Target, the PurS subunit of phosphoribosylformylglycinamidine synthase: MSTIVVEVMPKAELLDPQGKAVAGALSRIGKGQFSGVRVGKRFELTVDGPIDDATRAAVREIADEILSNSVIEDVVGIHYPDEAGA

Starting binder, a nanobody of 123 residues: QVQLVESGGGLVQPGGSLRLSCAASGFSVEMFAMTWVRQAPGKGPEWIATIFLSGRTMYDDSTKGRFTISRDNAKNTLYLQMTSLKPEDTALYYCAKIDGGYYFRSGGGYQYRGPGTQVTVSS

Co-folded model of the target and the binder:
Amino acid sequence: MSTIVVEVMPKAELLDPQGKAVAGALSRIGKGQFSGVRVGKRFELTVDGPIDDATRAAVREIADEILSNSVIEDVVGIHYPDEAGA
Amino acid sequence: QVQLVESGGGLVQPGGSLRLSCAASGFSVEMFAMTWVRQAPGKGPEWIATIFLSGRTMYDDSTKGRFTISRDNAKNTLYLQMTSLKPEDTALYYCAKIDGGYYFRSGGGYQYRGPGTQVTVSS
Repeated sequence: MSTIVVEVMPKAELLDPQGKAVAGALSRIGKGQFSGVRVGKRFELTVDGPIDDATRAAVREIADEILSNSVIEDVVGIHYPDEAGA
Repeated sequence: QVQLVESGGGLVQPGGSLRLSCAASGFSVEMFAMTWVRQAPGKGPEWIATIFLSGRTMYDDSTKGRFTISRDNAKNTLYLQMTSLKPEDTALYYCAKIDGGYYFRSGGGYQYRGPGTQVTVSS
């Protein structure tokens, strides 16, 4: 079994409502030295077979179409941690 | 094993153009956000441009309209096309792989970057 990691972040130029809410909460408890918080998503995909070119193409497709909303988010990395040099 | 090697720098007159290249090995440029950064002597690093996996690009305001980031996935190479060069563009230019989606507008803290290529704009 192999793991594929896909990382998604809100677009840097757009408001991140969850990050803003977290920053506000930090300020309310006296931890206001943190001027900003941005919250992203990490997907850990499990594959039962070998990772071939078809699987790599599928991961790129689902990262754009399913794992992220391309209007408000960027896919910022796709990692293959079980491979050398991943 | 991650390696980035920049090339294409040199001496150029104001108003001129250069195309910088960044050859990558040990990873695929299409799988990460890729960034160009420059650093002038005595100054901190400056973010120039980023290209995301989707092909979407972002530019710093100071170079927007003059510089273009692009990539060639088949050659595993990142490019920076520079036009209308000015003396203030003189700097060491390097590319960086953005790992983990962290803040790419900062010119520092990039774990995976090349040694850079010097661009000098002088008459």

The site centres on a target strand running from D74 to H79. Around it lie another strand carrying E7 and M9, loops bearing K11, A12, E13 and R38, and a helix presenting R60 and D64. Numbering is sequential along each chain and follows no antibody scheme. All structures and binding effects here are computed, not measured.

Each round makes one swap in the binder and compares the result with the best design so far.

Round 1. After R56->Y in CDR2, how well does this binder bind?

Prediction: Probably less well than before. Binder R56 forms salt bridges with target E13 and D74, while lying against target K11 despite their like charges. The tyrosine variant cannot be placed reliably, plausibly because a neutral ring cannot pair with the two acids as arginine does. R56 stays.

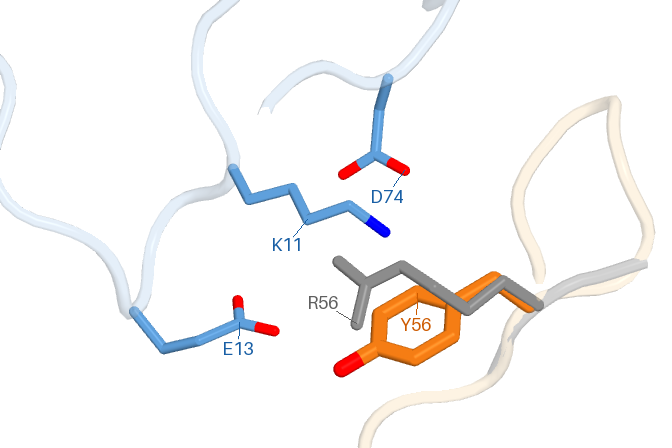
R56->Y laid onto the earlier pose near target K11, E13 and D74, with the old side chain gray, the new one orange and target residues blue. The close-ups each come from a single predicted structure, whose polar contacts are dashed; a bond that most other predictions lack is treated as absent in the text.

Round 2. Does F52->R in CDR2 weaken binding?

Prediction: Yes, it does. The binder's F52 ring rests on target D74 and V76. An arginine might seem a good partner for that aspartate, but no dependable binding arrangement emerges. The spot seems to value a flat, nonpolar surface over a complementary charge, and F52 is kept.

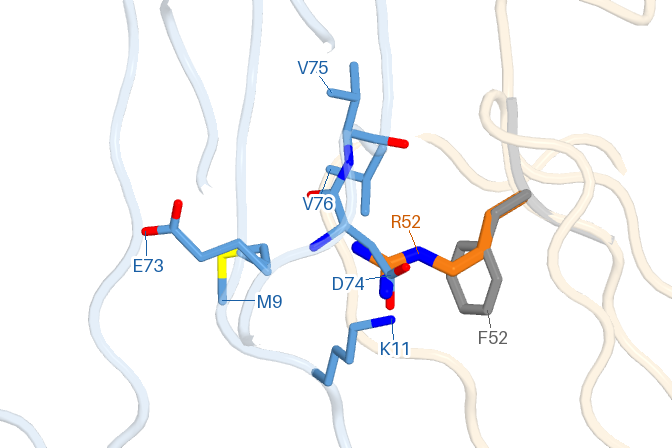
F52->R laid onto the earlier pose, with target M9, K11, E73, D74, V75 and V76.

Round 3. In your opinion, does L53->W in CDR2 push affinity up or down?

Prediction: Down. Binder L53 lies along the target strand, against V75, V76, G77 and I78. With tryptophan, the binder's position becomes uncertain. Both side chains are hydrophobic, so the likely trouble is fitting a large, rigid ring where leucine already sits closely. The swap is dropped.

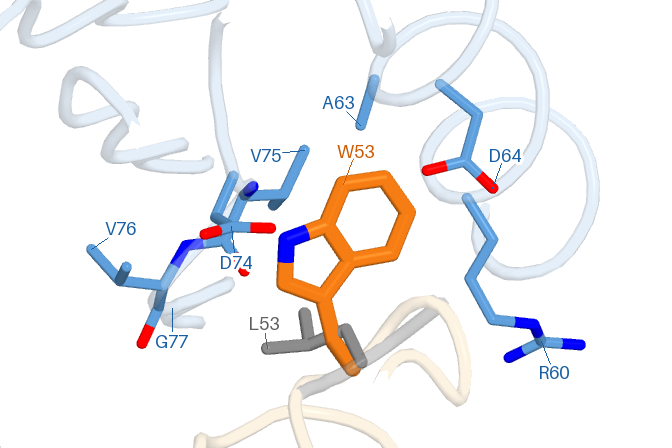
L53->W laid onto the earlier pose, with target R60, A63, D64 and D74 through G77.

Round 4. How would you evaluate the effect of M31->I, in CDR1, on affinity for the target?

Prediction: No discernible effect. Binder M31 touches target R60 and I78 and shares a backbone hydrogen bond with I78. Isoleucine keeps both interactions with I78 and exchanges the R60 contact for one with target Y80. This looks like an even trade, and the starting binder remains the best design so far.

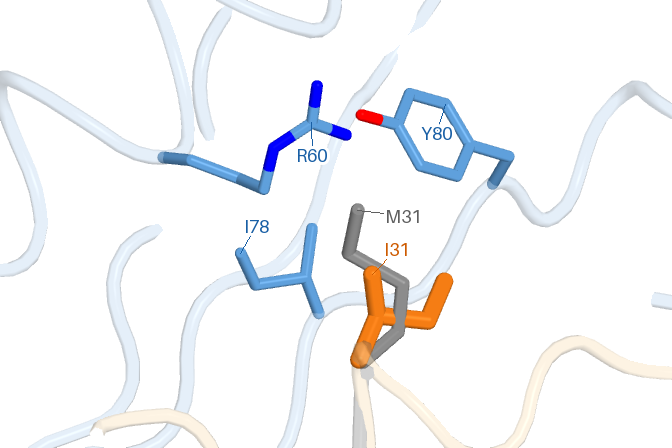
M31->I, with target R60, I78 and Y80.

Round 5. With R105->I in CDR3, how well does the binder hold the target?

Prediction: Probably less well than before. Binder R105 only grazes target E13, yet the isoleucine variant has no reliable placement. So faint a contact does not explain the result, though longer-range attraction to the glutamate may matter. R105 stays.

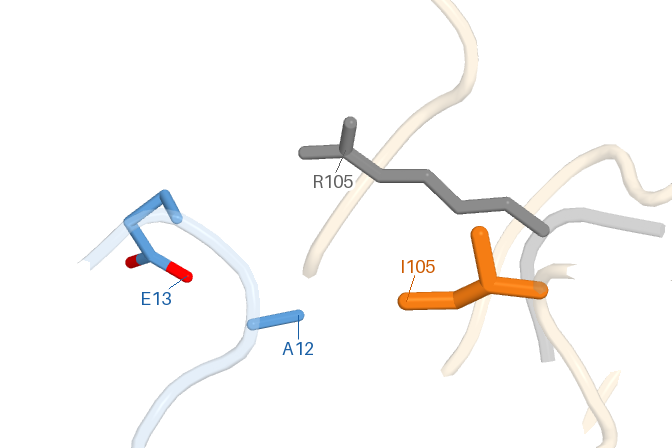
R105->I, with target A12 and E13.

Round 6. Does F52->H in CDR2 weaken binding?

Prediction: Yes. Histidine offers a ring to the surface that binder F52 covers, target D74 and V76, but it is smaller and more polar, and the complex is no longer modelled with confidence. Together with the arginine result, this suggests that hydrophobic coverage matters here. The swap is set aside.

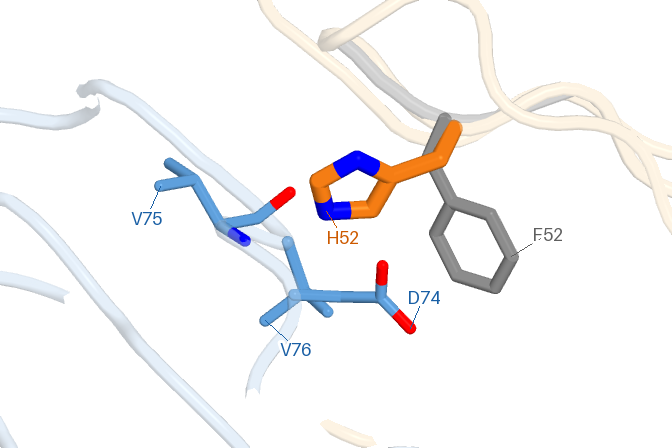
F52->H laid onto the earlier pose, with target D74, V75 and V76.

Round 7. Which way do you think M31->D in CDR1 moves affinity, up or down?

Prediction: Up, by a large margin. Where methionine simply leaned on target R60, aspartate forms a salt bridge with it, while keeping the backbone hydrogen bond and packing with target I78. Binder F32 also gains contact with target G77. Since isoleucine changed little here, the negative charge is the likely source of the gain. Binder E30 already pairs with the same arginine in the starting design, so this adds a second acid beside it. D31 is carried forward.

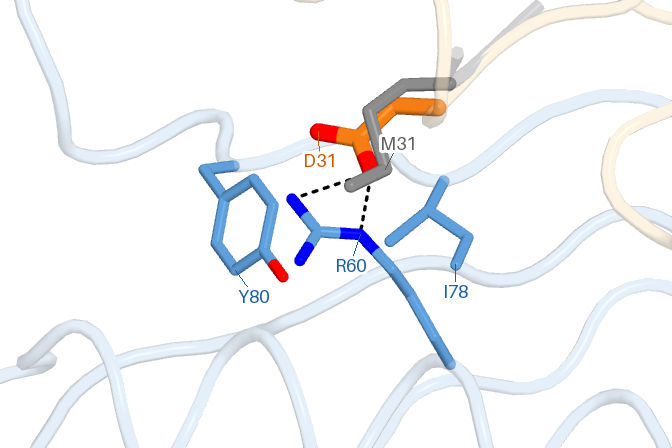
M31->D, with target R60, I78 and Y80.

Round 8. What effect does F104->P in CDR3 have on affinity?

Prediction: None that can be discerned. Binder F104 sits against target A12, whereas proline only brushes target A12 and R38. Packing is also lost between binder D31 and target I78, and between binder M58 and target E13. That these losses cost so little suggests the large ring is dispensable, but the swap brings no advantage and is not kept.

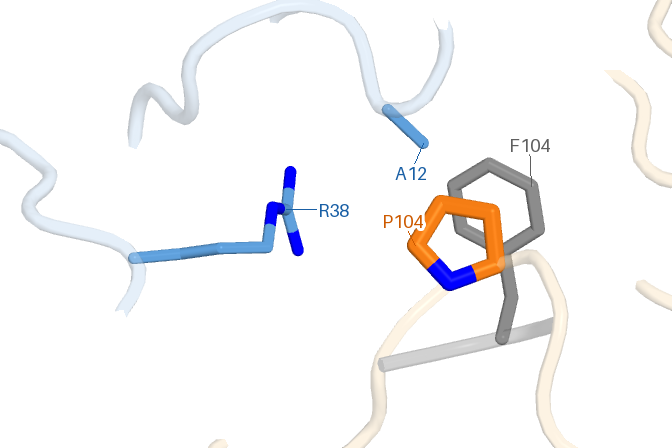
F104->P, with target A12 and R38.

Round 9. After I98->Y in CDR3, how well does this binder bind?

Prediction: Probably better than before. Binder I98 scarcely reaches target V76. Tyrosine lies against target E7, V76 and G77 and makes a hydrogen bond to E7, so its long ring and polar tip appear to suit this mixed surface. Binder M58 loses contact with target A12, but a close approach of like charges, binder D99 and target E7, also disappears. Y98 joins D31 in the best design so far.

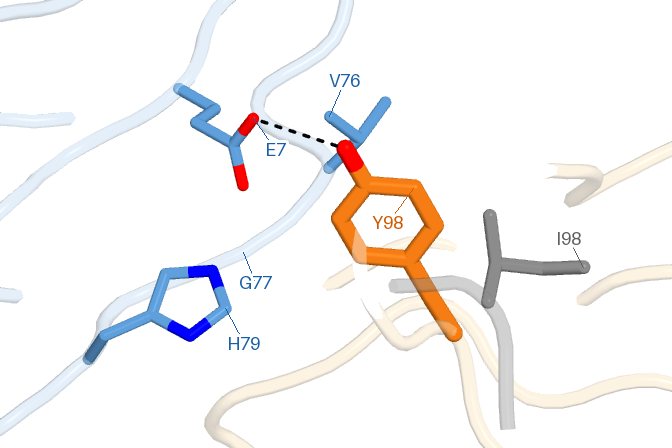
I98->Y, with target E7, V76, G77 and H79.

Round 10. Does Y98->N in CDR3 weaken binding?

Prediction: Yes, it does. The hydrogen bond to target E7 and the packing on target E7, V76 and G77 give way to a faint touch on V76. Asparagine can form hydrogen bonds, but it seems too short to make this one. Binder M58 regains contact with target A12, apparently too little to compensate. Y98 stays.

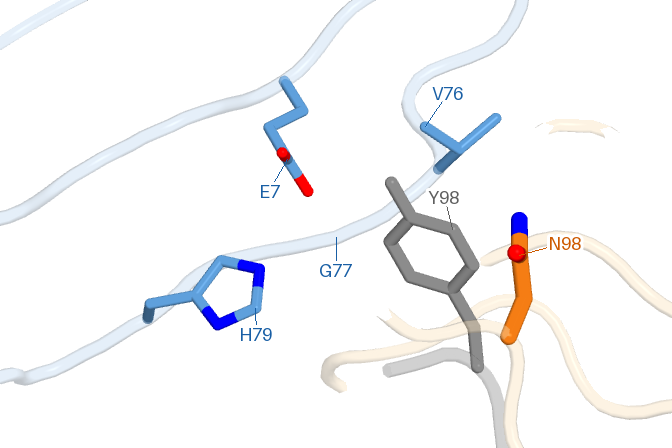
Y98->N, with target E7, V76, G77 and H79.

Round 11. Would you expect S28->A in CDR1 to push affinity up or down?

Prediction: Neither direction, it seems. Serine and alanine both make only glancing contact with target R60, so the serine hydroxyl probably contributes little at this edge of the interface. The binder keeps S28.

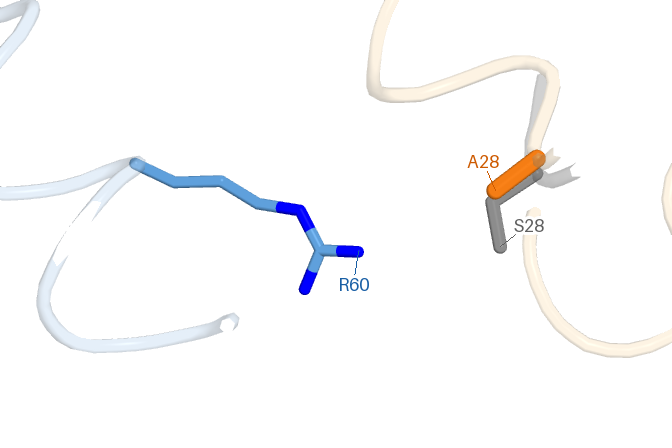
S28->A, with target R60.

Round 12. How do you assess the effect of F104->V, in CDR3, on affinity?

Prediction: Affinity increases. In the best design so far, binder F104 rests on target A12 and R38, while valine only skims A12. The gain appears next door, where binder R105 now packs against target A12 and hydrogen bonds to its backbone. A smaller side chain may let the loop settle closer. Proline is also small but gave no such benefit, perhaps because it constrains the backbone. V104 is carried forward with D31 and Y98.

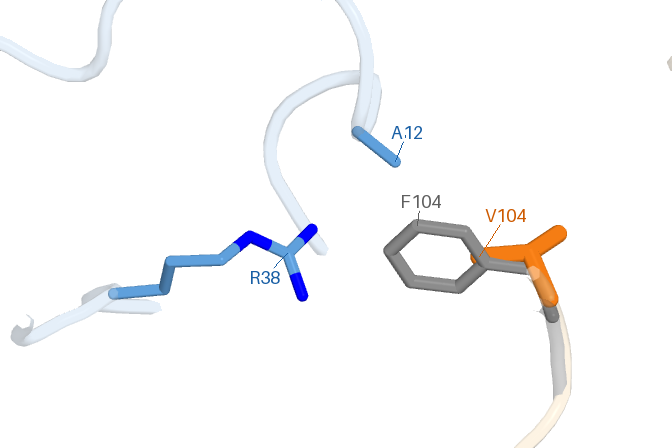
F104->V, with target A12 and R38.

Round 13. Following Y98->L in CDR3, how well does the binder bind?

Prediction: Probably less well than before. Leucine gives up tyrosine's contacts with target E7 and G77 and hardly meets target V76. The loop's other contacts shift too: binder Y103 loses its packing on target M9 and V76 and its hydrogen bond to target R38. Binder Y102 takes over that packing, and binder V104 settles against target A12. Hydrophobicity alone seems insufficient at position 98, and the tyrosine is retained.

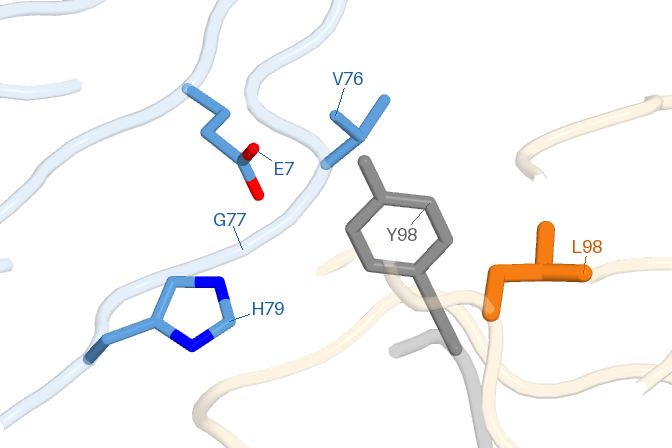
Y98->L, with target E7, V76, G77 and H79.

Round 14. Does F52->D in CDR2 weaken binding?

Prediction: Yes, severely. The ring that covers target D74 and V76 is gone, and no trustworthy arrangement of the complex is found. Like arginine and histidine, aspartate sacrifices nonpolar surface. It would also put a negative charge beside target D74, which may explain the larger drop. F52 stays.

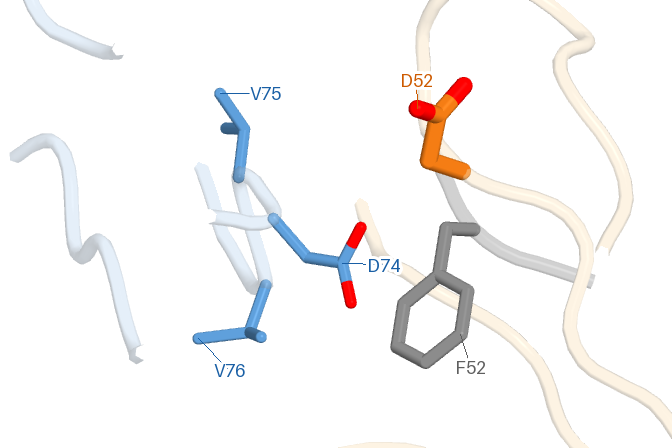
F52->D laid onto the earlier pose, with target D74, V75 and V76.

Round 15. Now that the binder carries V104, do you think Y98->N pushes affinity up or down?

Prediction: Down. Asparagine holds no steady contact with the target, so tyrosine's interactions with target E7, V76 and G77 are all lost. Binder Y103 also loses its hydrogen bond to target R38. The preference for tyrosine holds with either phenylalanine or valine at binder position 104, and Y98 remains.

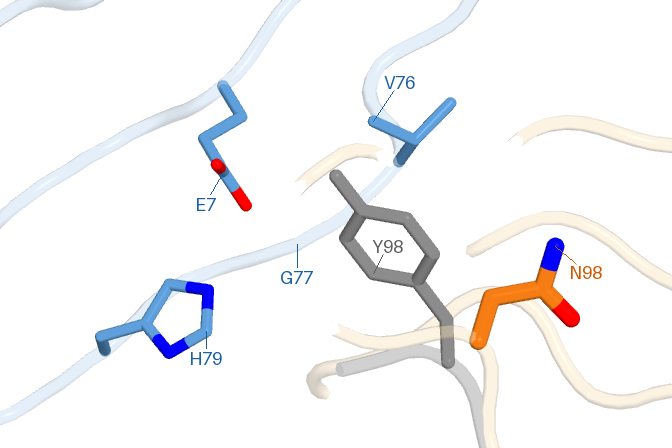
Y98->N, shown with target E7, V76, G77 and H79.

Round 16. What is the effect of F32->R, in CDR1, on affinity for the target?

Prediction: Affinity decreases. Binder F32 lies against target I78 and H79, while arginine keeps only the contact with H79. A flexible, charged side chain is probably a poorer partner for the isoleucine than a nonpolar ring. F32 is kept.

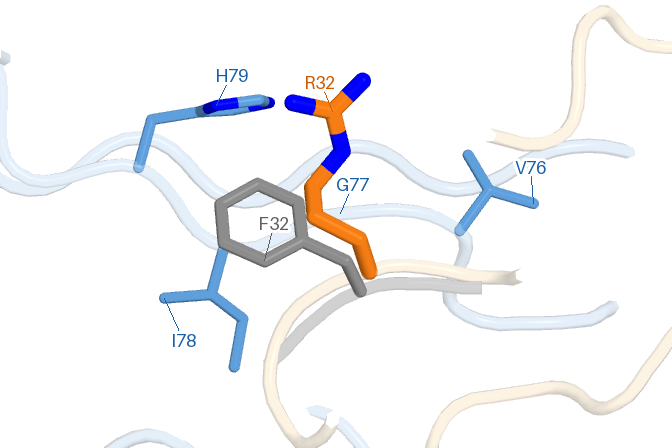
F32->R, with target V76, G77, I78 and H79.

The best design overall carries M31->D + I98->Y + F104->V. It is predicted to bind far better than the starting binder, and its interface is modelled with confidence.

Final sequence: QVQLVESGGGLVQPGGSLRLSCAASGFSVEDFAMTWVRQAPGKGPEWIATIFLSGRTMYDDSTKGRFTISRDNAKNTLYLQMTSLKPEDTALYYCAKYDGGYYVRSGGGYQYRGPGTQVTVSS

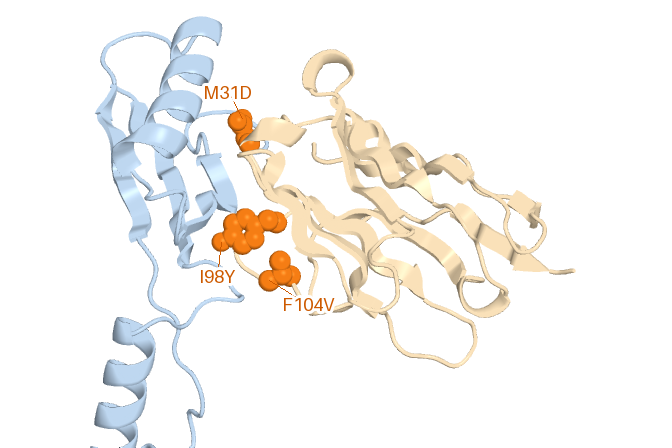
The whole final complex, with the target pale blue, the binder pale orange and the side chains that differ from the start as orange spheres.

The predictions favor a binder that follows the target's D74 to H79 strand with backbone hydrogen bonds and covers it with well-fitted nonpolar side chains. Binder D31 and A33 supply those bonds, to target I78 and V76 respectively. The cover comes largely from phenylalanines at binder positions 32 and 52, leucine at 53, and tyrosines at 98 and 103, which also hydrogen bond to target E7 and R38 respectively.

Around that core, they favor complementary charge: acids at binder positions 30 and 31 for target R60, and arginine at 56 for target E13 and D74. Binder M58 and R105 meet the target loop at A12 and E13, and valine is the best of the residues tried at binder position 104.

The swaps to avoid, on these predictions, are a polar or charged residue at binder position 52, especially an acid, a bulky tryptophan at 53, arginine at 32, a shorter side chain at 98, and loss of the arginine at 56 or 105.